The target is the UPF0235 protein F2940_03195 from an Actinomycetota bacterium.

Target sequence: MNDPHLWWEGTATGMNLFVRVVPGAKKSEIAAITAEYVRIRLHAQAVEGQANAELLRFIAQWCNVRKSAVSLVNGEHARLKKVAIDGLYCPPDTTMF

Starting nanobody, numbered sequentially along the chain: QVQLVESGGGLVQPGGSLRLSCVASGFTISKYFTNWFRQAPGKEREFVAGVWGRRAFTYYADSVKGRFTVSRDDAKNTVYLQMNSLKPEDTGVYYCKRYGRRSPEPLWGQGTQVTVSS

Here is the predicted structure of the unmutated complex.
């Protein structure tokens, strides 16, 4: 079994990331990492399309992958989202920020 | 040869403490995402705690929060798990796992037994 209590999981083509978003921030940044999710503050208004676009842009930048490698798999809750990243099998070192 | 070796397990009474070590050989531990897992008899391996990156971000399963502390000594190429206030339900084999980055293959240690019993 994969690591269901981690804020990320491996897939056949890369990984999934479990994210809680806080929109309306002055800059986009990783705010906290827990066993269940990454909390990300987003420089975007609390409008679903704007927040989602900024989230995917920020994750692509953070992971150093093309925007096309990052996609929203689902958002079962307004705050909790599942994001797929192709070609990266574990989270990057945060020192890249 | 690339490997992880766990040590420091043993028999301890409830409320006791143990410190586990995970020594890396053949690679630099701080460049990788490293987690502790445990497996009790008859159960699936479950996540316990992890450390990640040069700044050593740490994170924990809810069941061990406040009782366990993960840390890393880069000079010794070692990740530690300090376990305090141990309970019988903490009994199991404890493993460390190094994740792959641009390839999928993880590296596992052999495990170290922790037994918490009266």
């Amino acid at each position: 079994m994969n690591d269901p209590h981690l804020w990320w999981e491996g897939t056949a083509t890369g990984m999934n990331l479990f994210v809680r978003v806080v929109p309306g921030a002055k800059k986009s940044e990783i705010a906290a990492i827990t066993a269940e999710y990454v909390r990300i503050r987003l420089h975007a208004q609390a409008v679903e399309g704007q927040a989602n676009a900024e989230l995917l842009r920020f994750i692509a930048q953070w992971c150093n992958v093309r925007k096309s490698a990052v996609s929203l798999v689902n958002g079962e809750h307004a705050r909790l989202k599942k994001v797929a990243i192709d070609g990266l099998y574990c989270p990057p070192d945060t020192t890249m920020f | 040869q690339v490997q992880l070796v766990e040590s420091g397990g043993g028999l301890v009474q409830p409320g006791g403490s143990l410190r586990l070590s995970c020594v890396a050989s053949g690679f630099t531990i701080s460049k990788y995402f490293t987690n502790w897992f445990r497996q009790a008899p008859g159960k699936e391996r479950e996540f316990v705690a992890g450390v990640w990156g040069r700044r050593a971000f740490t994170y924990y399963a809810d069941s061990v929060k406040g009782r366990f502390t993960v840390s890393r000594d880069d000079a010794k190429n070692t990740v530690y798990l300090q376990m305090n206030s141990l309970k019988p339900e903490d009994t199991g084999v404890y493993y460390c796992k190094r994740y792959g980055r641009r390839s999928p293959e993880p590296l596992w240690g052999q495990g170290t037994q922790v037994t918490v019993s009266s």

Every structure and binding effect described here is computed, not measured.

The first variant changes F to L at position 33 of the binder, in CDR1, where the phenylalanine rests against the target's W7, W8 and P91. Predicted binding is improved, and L33 is carried forward in the running best. Leucine keeps the same partners, while the binder's W52 now reaches the target's I30 and its F57 reaches I30 and I33. A smaller hydrophobic side chain may let neighboring CDR2 settle closer.

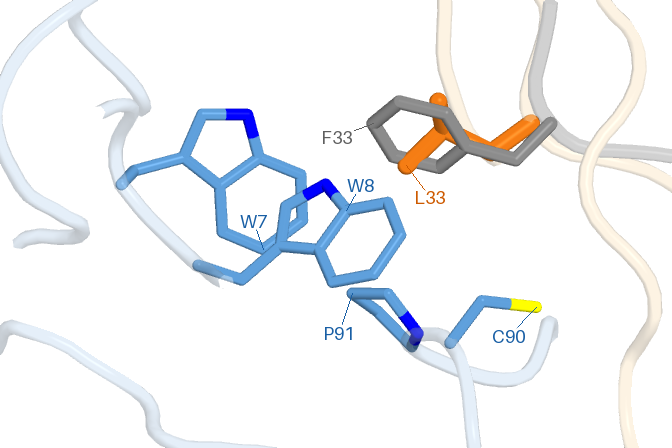
F to L at position 33 beside the target's W7, W8, C90 and P91, with the old side chain gray, the new one orange and target residues blue. Here and below, any dashes link polar atoms that lie close in one sampled model; the text goes by what most predictions agree on, which may be fewer bonds.

Two CDR3 substitutions come together: Y to S at position 99 and G to Y at position 100. Y99 hydrogen-bonds to the target's D3 and lies against D3, W8 and C90, while G100 grazes C90. The pair is computed to be unfavorable, and no reliable binding arrangement emerges. Either the lost ring at 99 or the added bulk at 100 could be responsible.

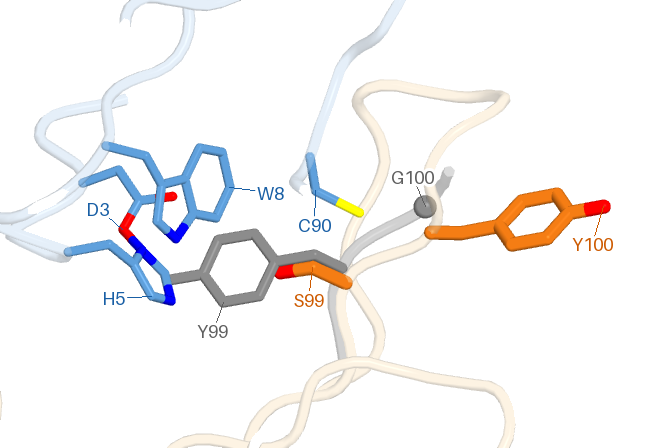
Y to S at position 99 and G to Y at position 100, with the target's D3, H5, W8 and C90.

In CDR2, R to Q at position 54 replaces an arginine that hydrogen-bonds to the backbone of the target's T95. Predicted binding is essentially unchanged, so the running best keeps R54. Q54 bonds to the target's D93 through its own backbone, suggesting that the positive charge is dispensable.

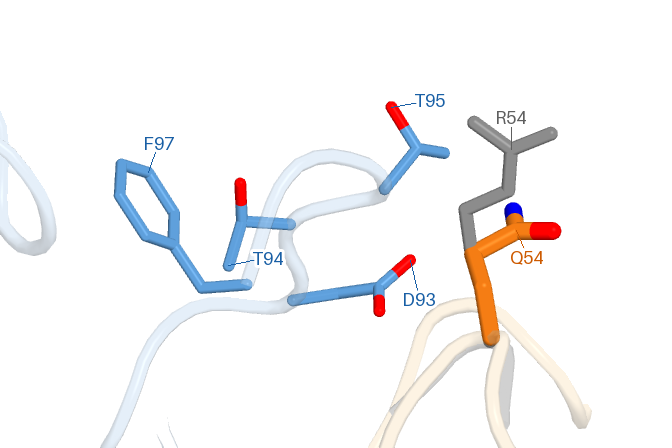
R to Q at position 54, near the target's D93, T94, T95 and F97.

Y to N at position 99 alters only the tyrosine that meets the target's D3, W8 and C90. This variant is predicted to bind more weakly. Asparagine retains W8 but loses D3 and C90, and a new contact between the binder's R45 and the target's M1 does not compensate. A short amide probably cannot cover the surface that the ring does.

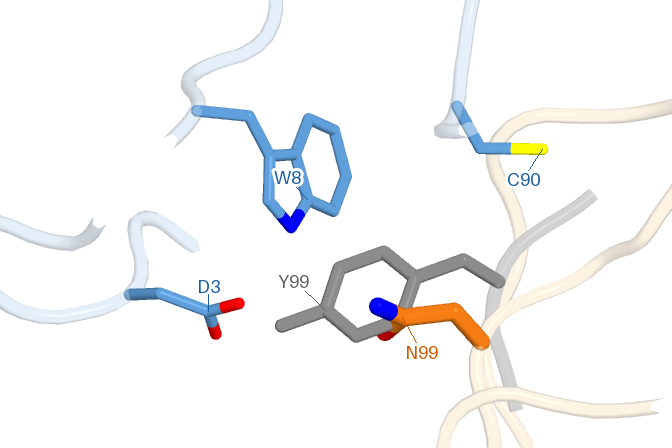
Y to N at position 99, with the target's D3, W8 and C90.

The next variant pairs Y to K at position 59 with Y to L at position 99. Y59, in CDR2, lies across the target's W7, I33, T34 and A35, and Y99 sits by D3, W8 and C90. The calculation strongly disfavors the combination and cannot place the binder with confidence. Aromatic rings disappear from separate patches at once, so the cost cannot be assigned to either.

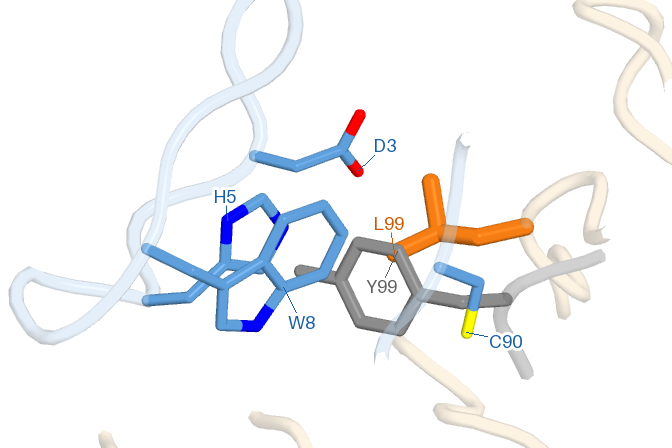
Y to L at position 99, beside the target's D3, H5, W8 and C90.

Y to R at position 99 puts a long, positively charged side chain where the tyrosine touches the target's W8, C90 and acidic D3. Predicted binding is sharply reduced, with no dependable model of the complex. Arginine could in principle pair with D3, but it seems a poor replacement for a flat ring against W8 and C90.

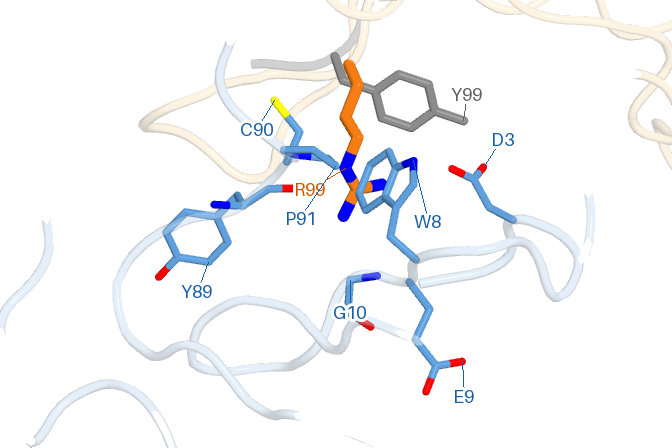
Y to R at position 99, overlaid on the earlier design's pose, with the target's D3, W8, E9, G10, Y89, C90 and P91.

Within CDR2, G to E at position 53 accompanies Y to F at position 59. G53 only brushes the target's D93, whereas Y59 spans W7 and I33 through A35. Together they are predicted to diminish binding. E53 meets the target's T94, but F59 keeps just a faint contact with W7. The binder's L33 also loses W7 and P91, and its F47 trades L6 for P4. An acid introduced near D93, the missing hydroxyl, or both may have unsettled the fit.

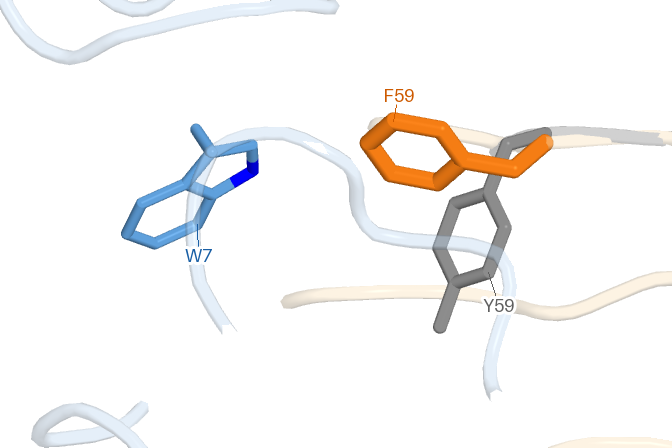
Y to F at position 59 near the target's W7, with the old binder overlaid on the new pose.

R to A at position 54 trims the arginine bonded to the target's T95 backbone down to a methyl group. The calculation finds little difference, and R54 stays. Alanine touches T95 and, like glutamine, uses its backbone to bond to D93. This position appears to ask little of its side chain.

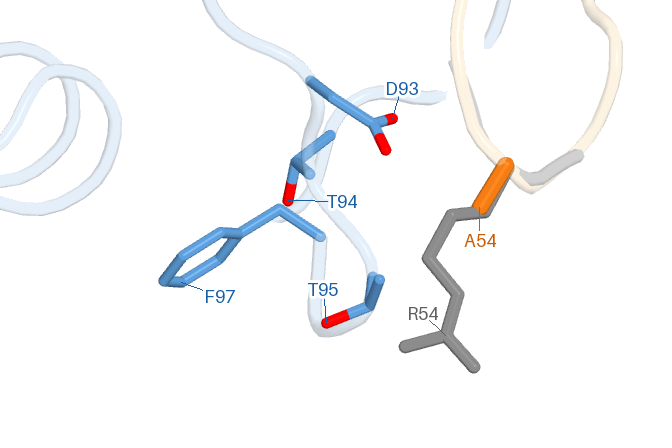
R to A at position 54, with the target's D93, T94, T95 and F97.

F to L at position 57 changes the CDR2 ring that covers the target's I30, A32 and I33. The substitution is computed to be unfavorable. Leucine makes no lasting contact and the binder shifts, pulling its L33 away from the target's W7 and P91 and its F47 away from L6. The ring's reach across this hydrophobic strand likely helps hold the whole binder in position.

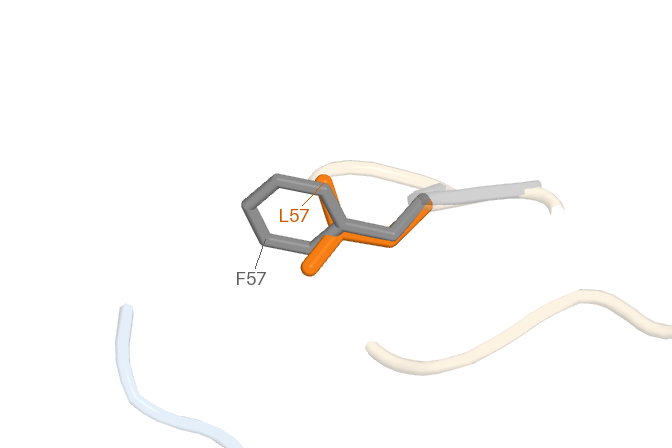
F to L at position 57, with the old binder overlaid on the new pose and no target residue near enough to draw.

N to L at position 35 replaces a CDR1 residue in glancing contact with the target's L6. Predicted binding is reduced. The leucine does nestle against L6, and the binder's Y59 gains a hydrogen bond to W7, but its L33 loses P91. These contacts do not clearly explain the result.

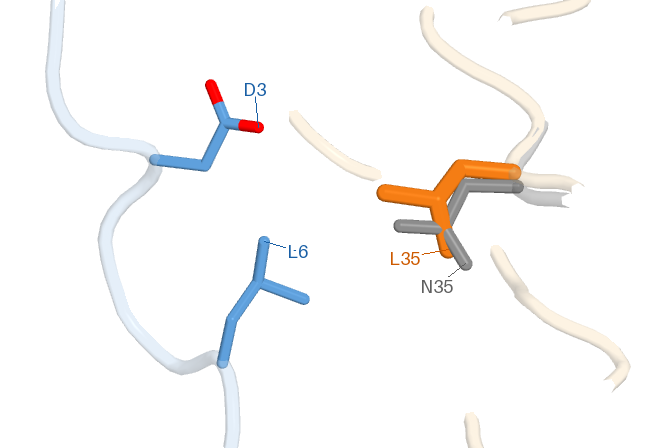
N to L at position 35, beside the target's D3 and L6.

Another variant combines F to Y at position 57, over the target's I30, A32 and I33, with Y to E at position 99, by D3, W8 and C90. It is predicted to bind far more weakly, and its placement is uncertain. Glutamate both removes a ring and brings negative charge toward D3, making it the likelier cause, though this variant cannot separate the substitutions.

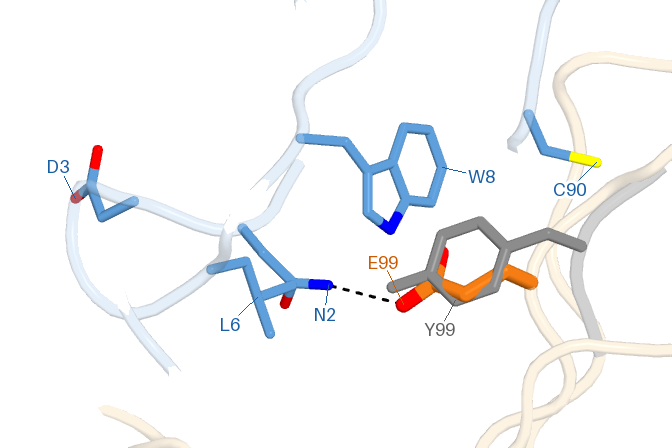
Y to E at position 99, with the target's N2, D3, L6, W8 and C90.

R to F at position 55 comes with P to I at position 104. R55, in CDR2, hydrogen-bonds to the backbone of the target's I30, and P104, in CDR3, leans on Y89. The pair is heavily disfavored by the calculation, which finds no trustworthy arrangement. Phenylalanine has no side-chain hydrogen-bond donor, and isolated effects are unknown; losing the proline may also loosen CDR3.

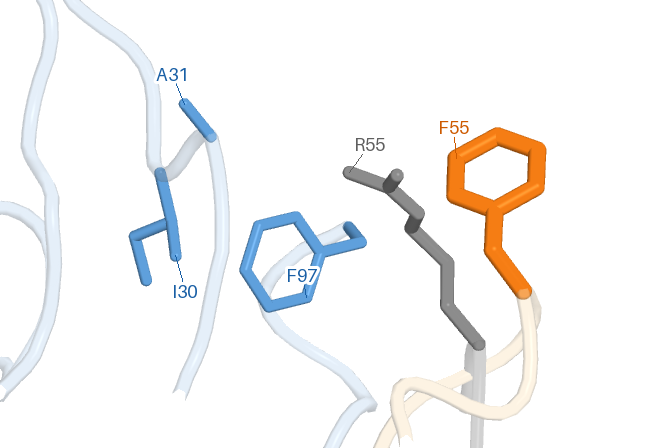
R to F at position 55, near the target's I30, A31 and F97.

L to F at position 33 restores the original residue against the target's W7, W8 and P91, while P to Q at position 104 replaces the proline on Y89. Predicted binding falls steeply, and the model no longer settles on a complex. This variant is simply the starting design with Q104. Since that design did dock with F33, the proline's shape or rigidity probably matters.

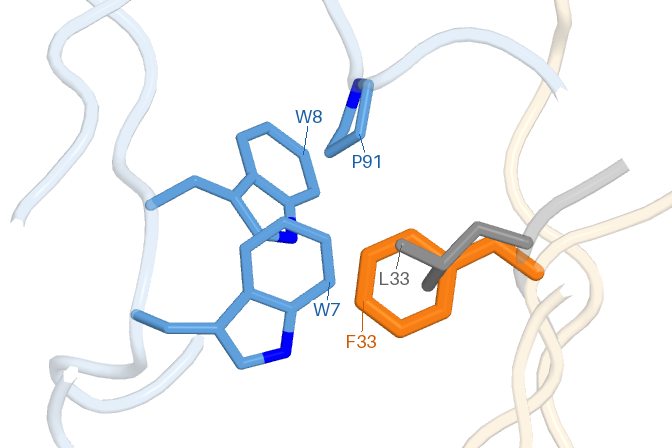
L to F at position 33, with the target's W7, W8 and P91.

K to T at position 31 is paired with W to Y at position 52. K31, in CDR1, skims the target's D93, and W52, in CDR2, sits among W7, I30, I33, W62, P91 and P92. The variant is predicted to bind more tightly, and both substitutions enter the running best. T31 still only skims D93. Y52 gives up I30 but keeps the other partners and adds hydrogen bonds to the target's W62 and the backbone of P92. A ring with a polar tip plausibly suits this pocket, although the gain belongs to the pair.

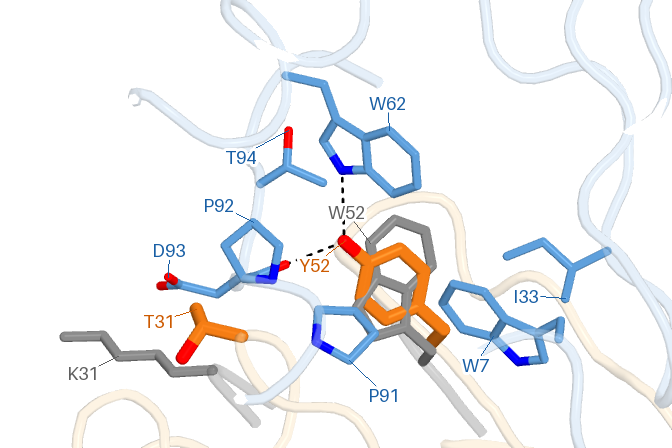
W to Y at position 52 and K to T at position 31, with the target's W7, I33, W62, P91, P92, D93 and T94.

F to Y at position 57, now on its own, adds a hydroxyl to the ring over the target's I30, A32 and I33. Predicted binding stays about level, and F57 is retained. Tyrosine preserves those contacts and hydrogen-bonds to the I30 backbone, so the ring seems to be what counts. Its tolerance here also casts more suspicion on E99 in the earlier pairing.

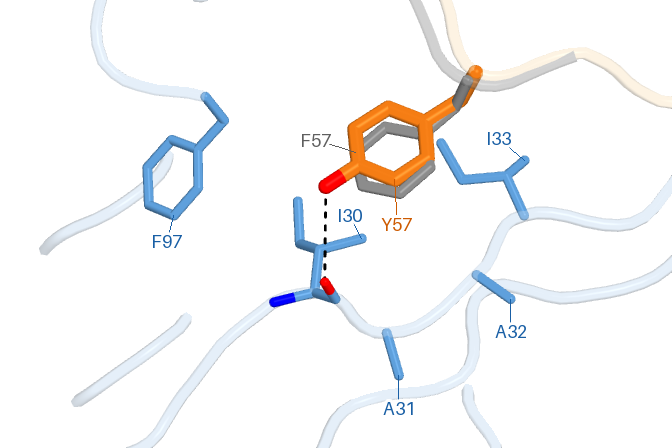
F to Y at position 57, with the target's I30, A31, A32, I33 and F97.

Y to N at position 52 and Y to L at position 59 replace the tyrosine bonded to the target's W62 and P92 and the one spanning W7 and I33 through A35. This is computed to be highly unfavorable, leaving no credible docked structure. Both rings contact the target's W7 and I33, and smaller side chains probably leave that surface poorly covered.

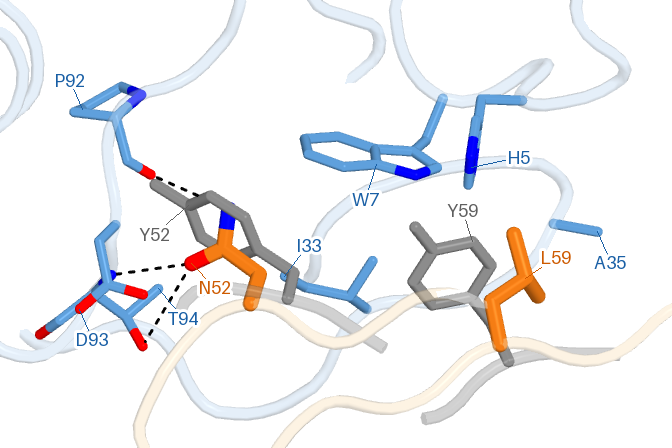
Y to N at position 52 and Y to L at position 59, with the target's H5, W7, I33, A35, P92, D93 and T94.

Y to A at position 32 comes with R to Y at position 102. Y32, in CDR1, has no persistent target contact, and R102, in CDR3, lightly touches the target's G87 and L88. The pair is predicted to boost binding and joins the running best. A32 only grazes D93, and Y102 grazes G87 and Y89. Elsewhere, the binder's T31 settles against the target's T94 with a backbone-to-backbone hydrogen bond, and its R54 forms the same kind of bond with F97, though L33 loses W7. Removing bulk at 32 may let the target's C-terminal tail approach, but neither substitution is tested alone.

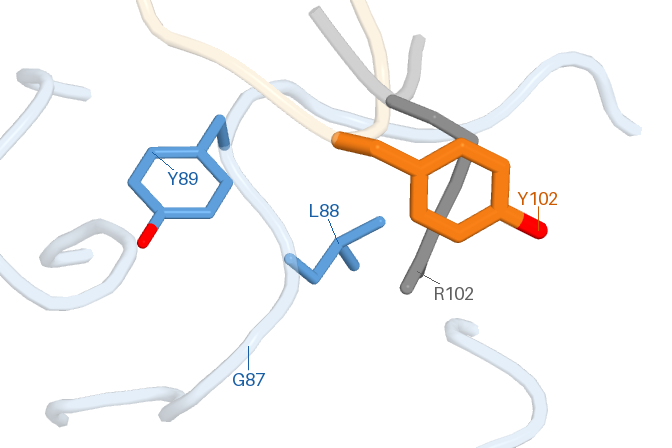
R to Y at position 102, beside the target's G87, L88 and Y89.

Y to K at position 52 replaces the ring that lies among the target's W7, I33, W62, P91, P92 and T94 and bonds to W62 and P92. Predicted binding is greatly reduced, with no reliable placement. A flexible, charged lysine is probably ill suited to a largely hydrophobic pocket that accepts tryptophan or tyrosine.

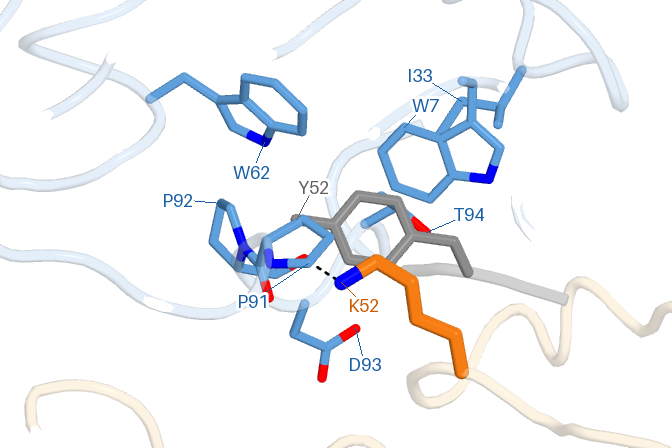
Y to K at position 52, with the target's W7, I33, W62, P91, P92, D93 and T94.

Y to R at position 52 alters that same pocket residue, alongside Y to H at position 59, whose tyrosine covers the target's W7 and I33 through A35 and now hydrogen-bonds to W7. The calculation strongly disfavors this variant and yields no convincing complex. Arginine may share lysine's mismatch, while histidine's contribution cannot be separated.

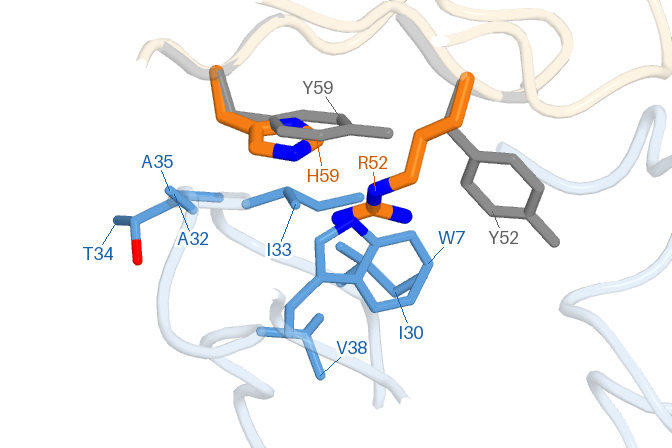
Y to R at position 52 and Y to H at position 59, overlaid on the earlier design's pose, with the target's W7, I30, A32, I33, T34, A35 and V38.

The overall best design carries T31, A32, L33, Y52 and Y102. It is predicted to bind far more tightly than the starting nanobody, and its interface is modelled with confidence.

Final sequence: QVQLVESGGGLVQPGGSLRLSCVASGFTISTALTNWFRQAPGKEREFVAGVYGRRAFTYYADSVKGRFTVSRDDAKNTVYLQMNSLKPEDTGVYYCKRYGRYSPEPLWGQGTQVTVSS

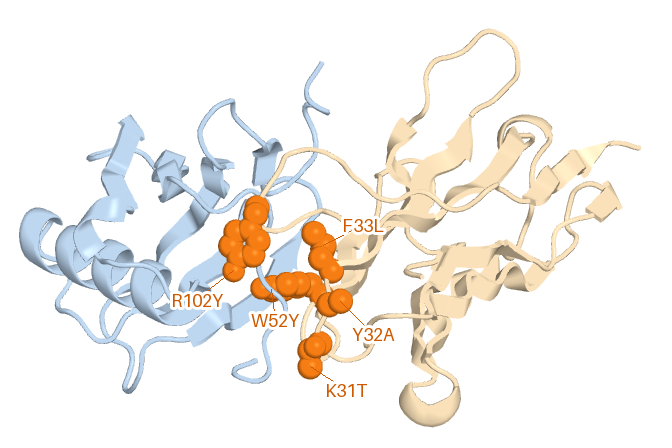
The whole final complex, with the target pale blue, the binder pale orange and side chains that differ from the start as orange spheres.

Against this target, the predictions favor aromatic rings on a hydrophobic surface, edged by hydrogen bonds. On the binder, that means tyrosine at 52 in the pocket by the target's W62, P91 and P92, phenylalanine or tyrosine at 57 over I30 to I33, and tyrosine at 99 against W8 and C90. Y59 by the target's W7 and P104 on Y89 also look worth keeping, though both were only changed alongside other positions. Leucine is preferred to phenylalanine at 33. The binder's T31, R54 and R55 hold the target's tail through backbone bonds, with latitude in the side chain at 54, and its R98 forms a salt bridge with D93.

The predictions argue against positive charge at 52, small or charged residues at 99, and leucine at 35 or 57. An added hydrogen bond or hydrophobic contact does not by itself improve predicted binding, and seems most useful when the surrounding rings stay seated.